# Reading the interface between a minibinder and an XRE family regulator

A methionine on one of the target's strands lay at the heart of this site, touched by both helices of a 63-residue minibinder. The target was an XRE family transcriptional regulator from Bacillales, possibly just one domain of it.

Target sequence: MKKRIWLIRLRNRKNLTQQEVAERAFIDRSYYAQIESGERKPSIDVTQKIAEILHFHYSRFELEANPFRFALEDTPMSLSHCDKELRYTWLFNPHDDFNAEDAIGKTPIELADNDGTRELTQLKVDVLNGQFPVRKRIPFPLSTGVVIYDVYGHPLLNEQGEVIGVATASVQSPSIERKAR

Starting binder: MIDIDDLTEEEKMKLKIKDIKEYADIISKLVLMYQQSGSKTLKEFLLEAIKMVAEKLLEVMNR

The two are predicted to dock like this:
């Protein structure tokens, strides 16, 4: 049974108690506490209410259940969701400089303030403002040197079709590239 | 990042094969995630991620 630390972080970020979330979701506090502890899977209806309250995409519970996500851990690919304030609600397989669990509730700039995270921030802002996908090659100054990611950002939509954040898929650029001449 | 003009033909081929293997592996794994996804939004996102990686694979194959 795995404690849902990501959910606890999102609730604490909003300064809400378990009781307050449970009341707004029309469930018992003990049921909500069991969801956070990992003892209980929420129903689809409860998931959607909690997601609306805490500003994450309801598929977040589906993402934790997908058995193949662990297979991507040995690849140079990272996936994420953020809310409209650009705070991570899900971060998968980031570069080793970052901890995915510790990133929840933080913005890219809060994790590291550099040219790479500023470009990533702008990409996410462009996705939110335009409500359309954006692709960009972003050089990140990391502890291992400059690593270039090809980043795809896409609007995150709720069931009503409203933009609630940004999803990203990032892959490290190829080992070999031709320098511009 | 390695400048291709600094490499021998043998070195270019080794790194090219490495990149091809890596992107093909990513695509395969993303397809498996796609198959397990119930959410339309997640499926659409995964398809676009697959397309992005496929474009990178084609770039490597054409060097």
């Amino acid at each position: 049974m795995k404690k849902r630390i990501w959910l606890i972080r999102l609730r604490n970020r909003k300064n809400l108690t378990q009781q307050e979330v449970a009341e707004r979701a029309f469930i018992d506090r003990s049921y909500y506490a069991q969801i956070e502890s990992g003892e209980r899977k929420p129903s689809i209806d409860v998931t959607q209410k909690i997601a609306e309250i805490l500003h994450f995409h309801y598929s977040r519970f589906e993402l934790e259940a997908n058995p193949f996500r662990f297979a991507l851990e040995d690849t140079p690919m990272s996936l994420s969701h953020c809310d409209k304030e650009l705070r991570y609600t899900w971060l998968f397989n980031p570069h080793d400089d970052f901890n995915a669990e510790d990133a929840i509730g933080k913005t890219p700039i809060e994790l590291a303030d550099n040219d790479g995270t500023r470009e990533l921030t702008q990409l996410k802002v462009d996705v939110l403002n335009g409500q359309f996908p954006v692709r960009k090659r972003i050089p990140f100054p990391l502890s291992t040197g400059v690593v270039i990611y090809d980043v795809y950002g896409h609007p995150l939509l709720n069931e009503q079709g409203e933009v609630i954040g940004v999803a990203t898929a990032s892959v490290q650029s190829p080992s070999i590239e031709r320098k511009a001449r | 990042m390695i400048d291709i003009d600094d490499l021998t033909e043998e070195e270019k081929m080794k790194l090219k094969i490495k990149d091809i293997k890596e992107y093909a592996d990513i695509i395969s794994k993303l397809v498996l995630m796609y198959q397990q996804s119930g959410s339309k939004t997640l499926k659409e996102f995964l398809l676009e991620a697959i397309k992005m990686v496929a474009e990178k694979l084609l770039e490597v194959m054409n060097r």

All structures and effects on binding were computed rather than measured, and may be mistaken. Each step mutated the current lead, meaning the best binder so far, and its mutations were kept only when they produced a new lead.

## The first helix

Step 1, E22D with Y23L, ranked far lower than the starting design. The binder's E22 had rested on target P76, while Y23 had lain against V171 and P174 and hydrogen-bonded to the Q172 backbone. Neither shorter replacement kept a steady contact, and the binder shifted, losing contacts near its N-terminus. Reach probably mattered, though neither mutation was tested alone.

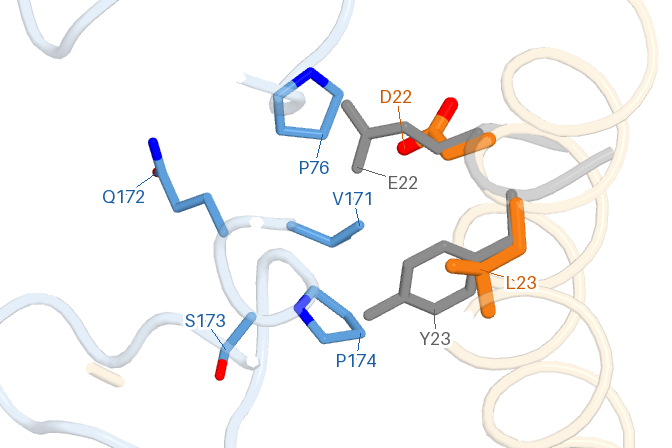
Y23L and E22D near target P76, V171, Q172 and P174, with old side chains gray, new ones orange and target residues blue. In every panel, a dashed line is a polar contact in that particular model; a bond that most other predictions lack is treated as absent in the text.

In step 2, M33Q was predicted to destabilize the complex severely. The binder's methionine had nestled among target F68, R69, L72 and L79; with glutamine, the binder could not be placed reliably. The two side chains are similar in length, so the likely problem was a polar amide in a largely greasy pocket.

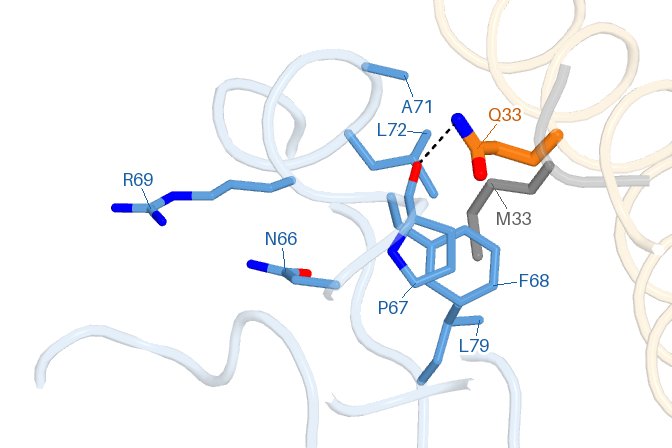
M33Q amid target F68, R69, L72 and L79.

## The second helix beside target Y152

Step 3 paired E48A with A49G and scored below the starting design. Alanine preserved position 48's contact with target Y152, but G49 lost a faint touch on M77 and A169, and binder F45 came away from Y152. Removing the methyl group at 49 may have loosened the packing or the helix.

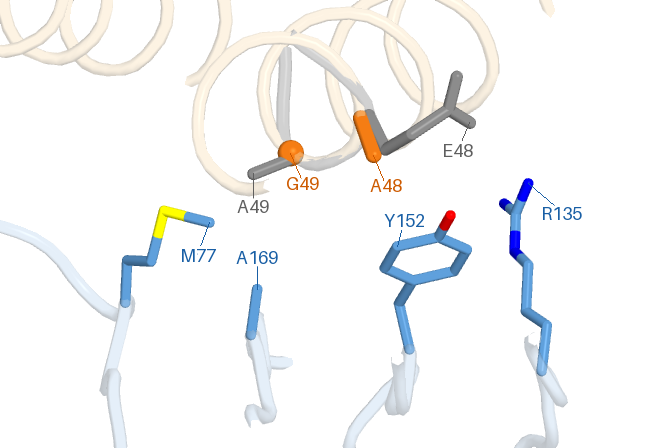
E48A and A49G near target M77, Y152 and A169.

Step 4, E48G alone, scored above the starting design and became the current lead. Glycine only grazed target Y152, where glutamate had packed, and binder V53 eased off target M77. These reduced contacts did not explain the gain.

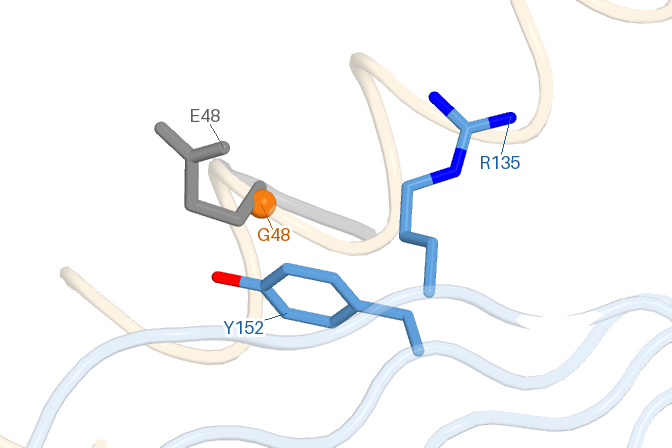
E48G beside target R135 and Y152.

## The flanks and the target's C-terminal loop

Step 5 combined D19N, E22S and K29L and ranked level with the current lead. Binder N19 stayed on target P174 but lost the hydrogen bonds to S175, and S22 merely brushed P76. L29 still covered A71 and L72, without lysine's hydrogen bond. Those polar contacts seemed dispensable, although a new bond from binder K56 to target S173 may have compensated.

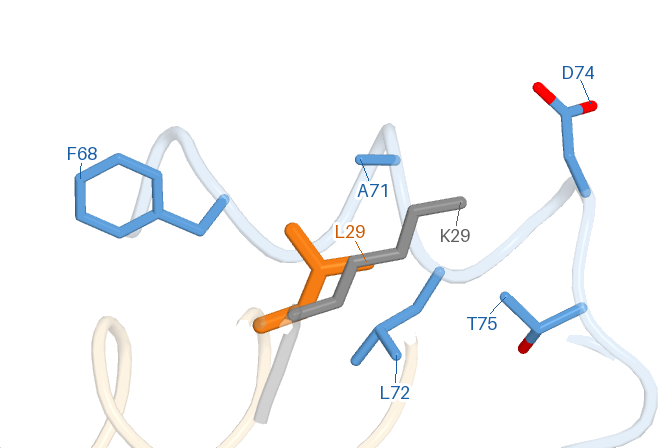
K29L against target A71, L72 and D74.

The calculation was indifferent to I4M with S39P in step 6. Binder M4 held target I176 but let go of E177 and R178. Between the helices, proline, which has neither a hydroxyl nor a backbone NH, replaced serine's hydrogen bonds to target E62 with simple packing.

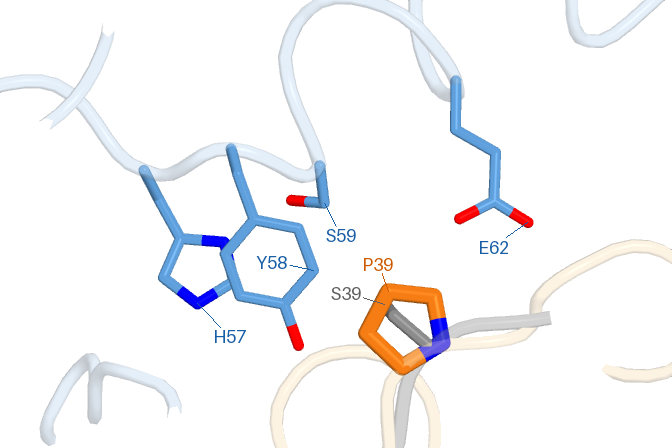
S39P near target Y58 and E62.

In step 7, L15A with V53F was predicted to diminish binding. Binder A15 still reached target I176, and F53 pressed on M77 and V171, which valine had only skimmed. However, binder Y23 lost V171, and K18 and D19 lost contacts with S175. The larger ring may have crowded the first helix, but its effect was not isolated.

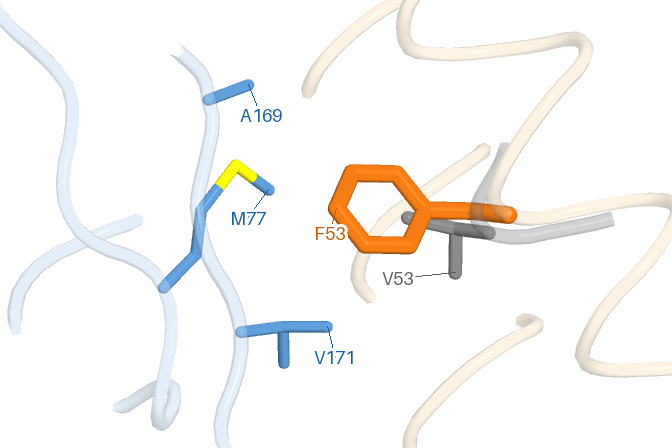
V53F facing target M77, A169 and V171.

Step 8 brought L15S, Y23R and L32M, and left the ranking about the same. Binder S15 and M32 retained their target partners, I176 and F68. R23 gave up V171 but kept P174 and the hydrogen bond to the Q172 backbone. Alongside step 1, this suggested that position 23 suited a long hydrogen-bond donor, aromatic or not.

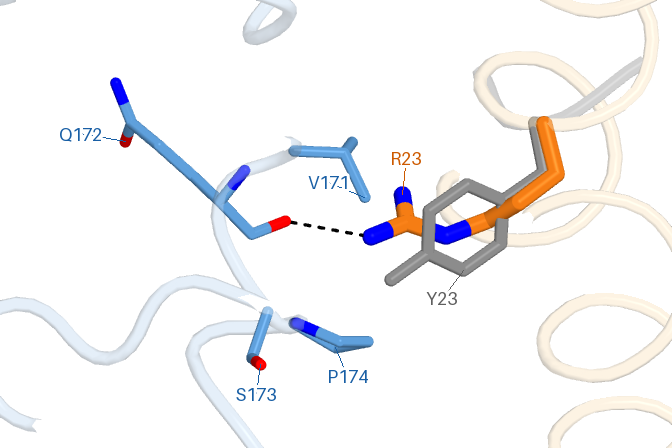
Y23R alongside target V171, Q172 and P174.

## Either side of the turn between the helices

Step 9, T41N with E55D, was favored by the calculation and became the current lead. Binder T41 had touched target H57 and L156 and hydrogen-bonded to the L157 backbone. Asparagine kept these contacts and added bonds to H57 and the P155 backbone, while D55 preserved the salt bridge to R135. An amide that both donates and accepts was a plausible source of the gain, though the mutations were never separated.

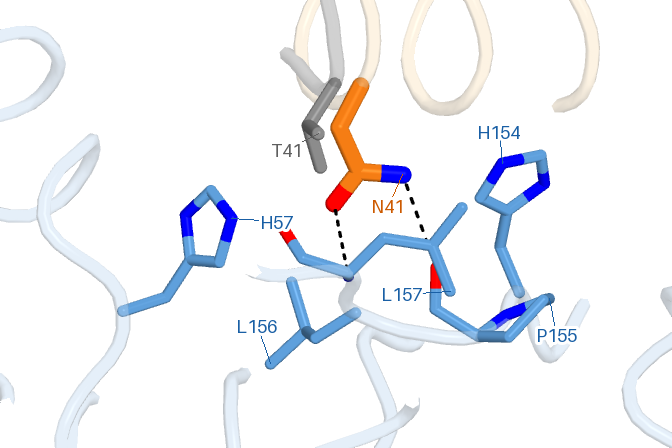
T41N beside target H57, P155, L156 and L157.

M33H, G48I and R63Y, in step 10, scored far below the current lead. No dependable binding arrangement emerged, so new contacts could not be read. The mutations removed the binder's pocket-filling methionine, added bulk beside target Y152 and took away an arginine bonded to I176 and E177. Step 2 made the polar residue at 33 a likely contributor.

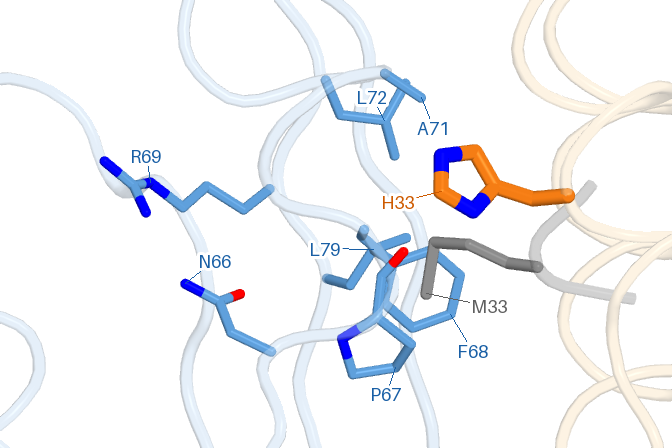
M33H among target N66, F68, L72 and L79.

## The binder's N-terminal segment

Step 11, M1Q, was predicted to leave binding essentially unchanged. Glutamine lay against target I148 and E177 just as methionine had. The substitution that had been so costly at position 33 was tolerated here, presumably because a chain end is more exposed to water.

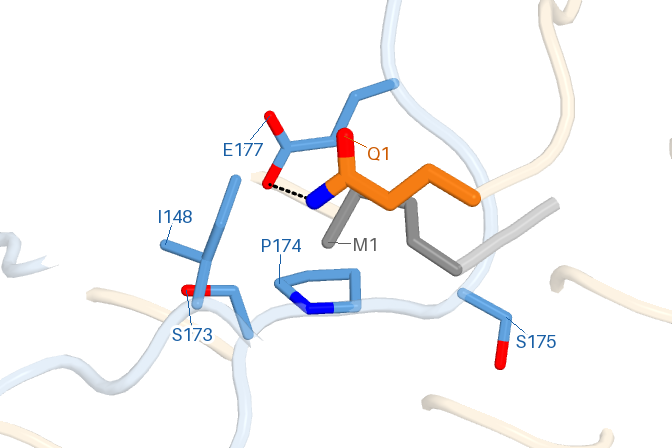
M1Q near target I148 and E177.

With L15Y in step 12, the design scored on a par with the current lead. Tyrosine took over leucine's contact with target I176, and binder I2 and I4 gained contacts nearby without evident benefit. Position 15 appeared permissive about size.

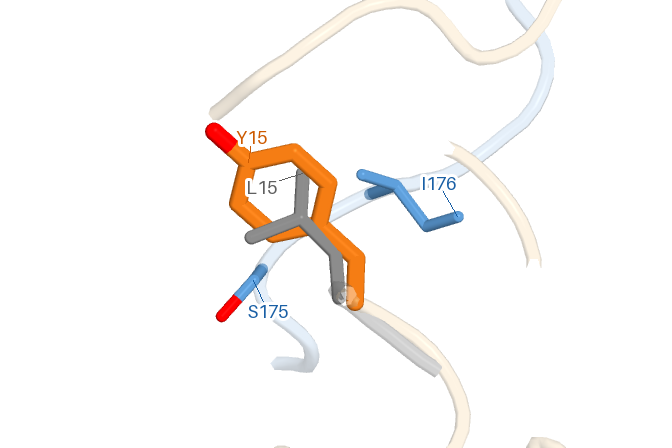
L15Y next to target S175 and I176.

## The target's helical patch and the binder's loops

Step 13 introduced M33Y, N41I and E44T, which the calculation strongly disfavored. Binder Y33 remained in the pocket but lost target F68. I41, with no polar side-chain atoms, lost asparagine's hydrogen bonds, while T44 settled against H154. Either loss could have contributed, and the three effects could not be untangled.

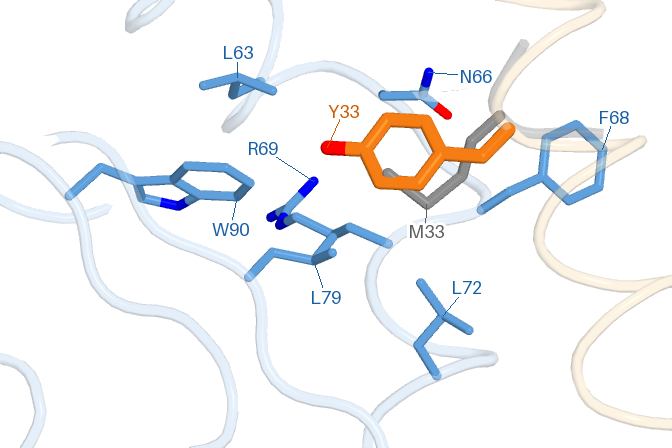
M33Y with target F68, R69, L72 and L79.

In step 14, I2V with S37T ranked neither higher nor lower. Binder V2 lost the backbone hydrogen bond to target S175, and T37, like serine, hardly reached E62 and N66. Neither side chain seemed to bear much load.

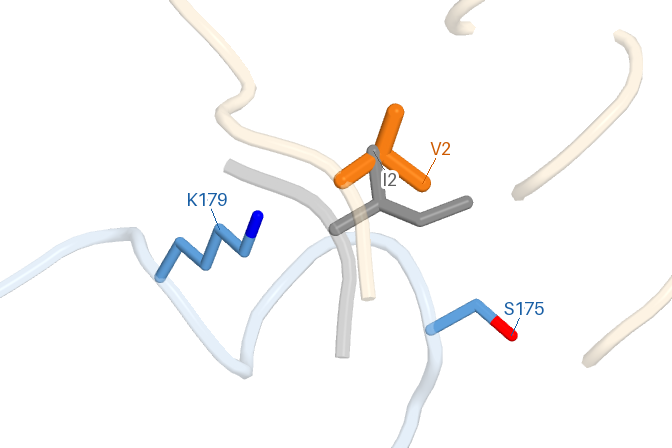
I2V near target S175 and K179.

Step 15, D3E with K29M, also roughly tied with the current lead. Binder E3 lost touch with target K179. M29 kept lysine's packing on A71 and L72 but gave up the hydrogen bond to A71 and the salt bridge to D74. As in step 5, a nonpolar side chain appeared sufficient at 29.

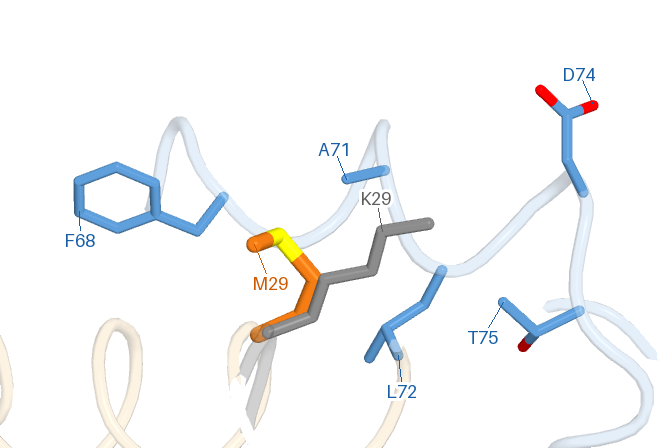
K29M beside target A71, L72 and D74.

## The charged patch on the target's strands

I2V, I4V and K56L, in step 16, were predicted to stabilize the complex, and this design became the current lead. Binder V2 kept its backbone bond to target S175, and V4 held I176 but lost R178. K56 had formed a salt bridge with target D150 while sitting close to the positive R137. Leucine still rested on D150 but carried no charge. Relief of repulsion may have outweighed the lost bridge, although the valines could also have contributed.

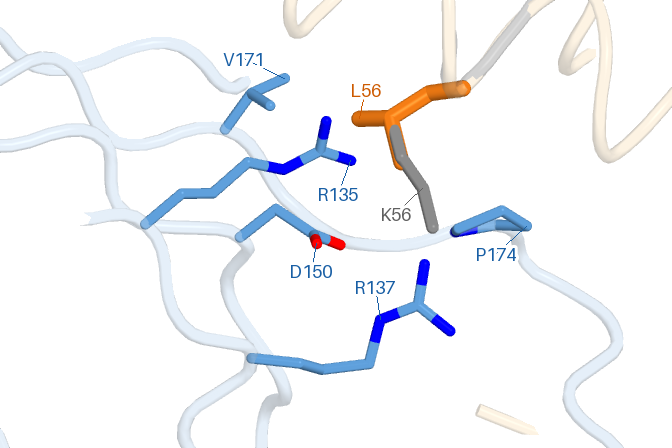
K56L near target R135, R137 and D150.

Step 17, M52R with E59Y, ranked lower than the current lead. Binder M52 had spread across target R135, D150, V151, Y152 and A169; arginine retained only Y152 and the like-charged R135. Y59 traded a salt bridge with R137 for contacts with P174 and E177, and binder D55 lost its bridge to R135. Poorer packing and charge matching were both plausible causes.

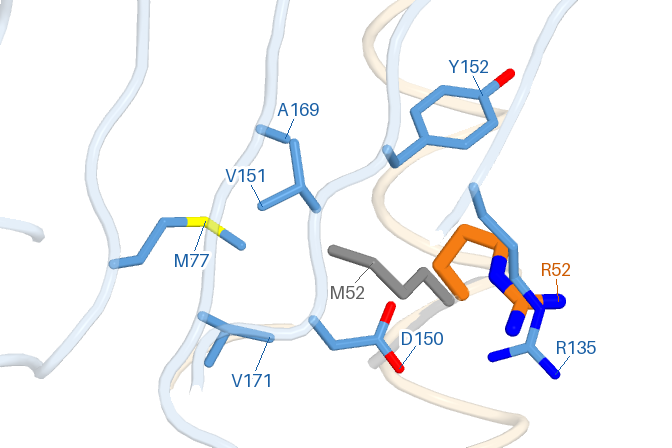
M52R facing target R135, D150, Y152 and A169.

## The whole interface

The best design came from step 16. It carried I2V, I4V, T41N, E48G, E55D and K56L, and ranked far higher than the start, with a confidently predicted interface.

Final binder: MVDVDDLTEEEKMKLKIKDIKEYADIISKLVLMYQQSGSKNLKEFLLGAIKMVADLLLEVMNR

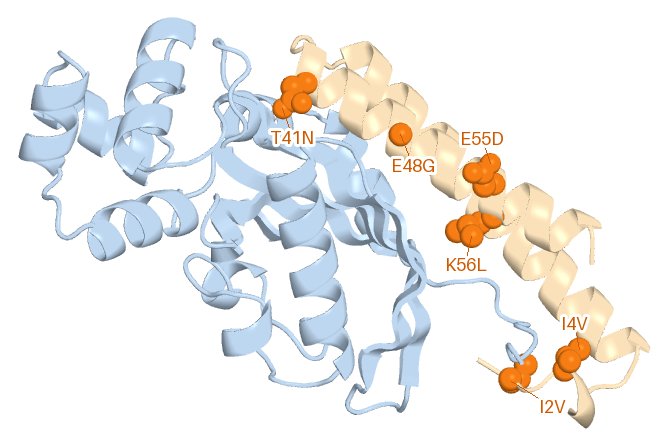
The final complex, with the target pale blue, the binder pale orange and side chains that differ from the start as orange spheres.

The predictions favored a flexible, nonpolar methionine at binder position 33, in the pocket of target F68, L72 and L79. Binder F45 and M52 covered the target's strands, and I26 and L30 covered M77, although of these only M52 was mutated. Combined mutations pointed to a long hydrogen-bond donor at 23, asparagine at 41, an uncharged side chain such as leucine at 56, and acidic residues at 55 and 59 opposite target R135 and R137. Glycine was preferred to glutamate at 48, while positions 1, 15 and 29 tolerated change.

The clearest thing to avoid was a polar residue at 33. With less certainty, the predictions also argued against a ring at 33 or 53, glycine at 49, and positive charge facing target R135 and R137.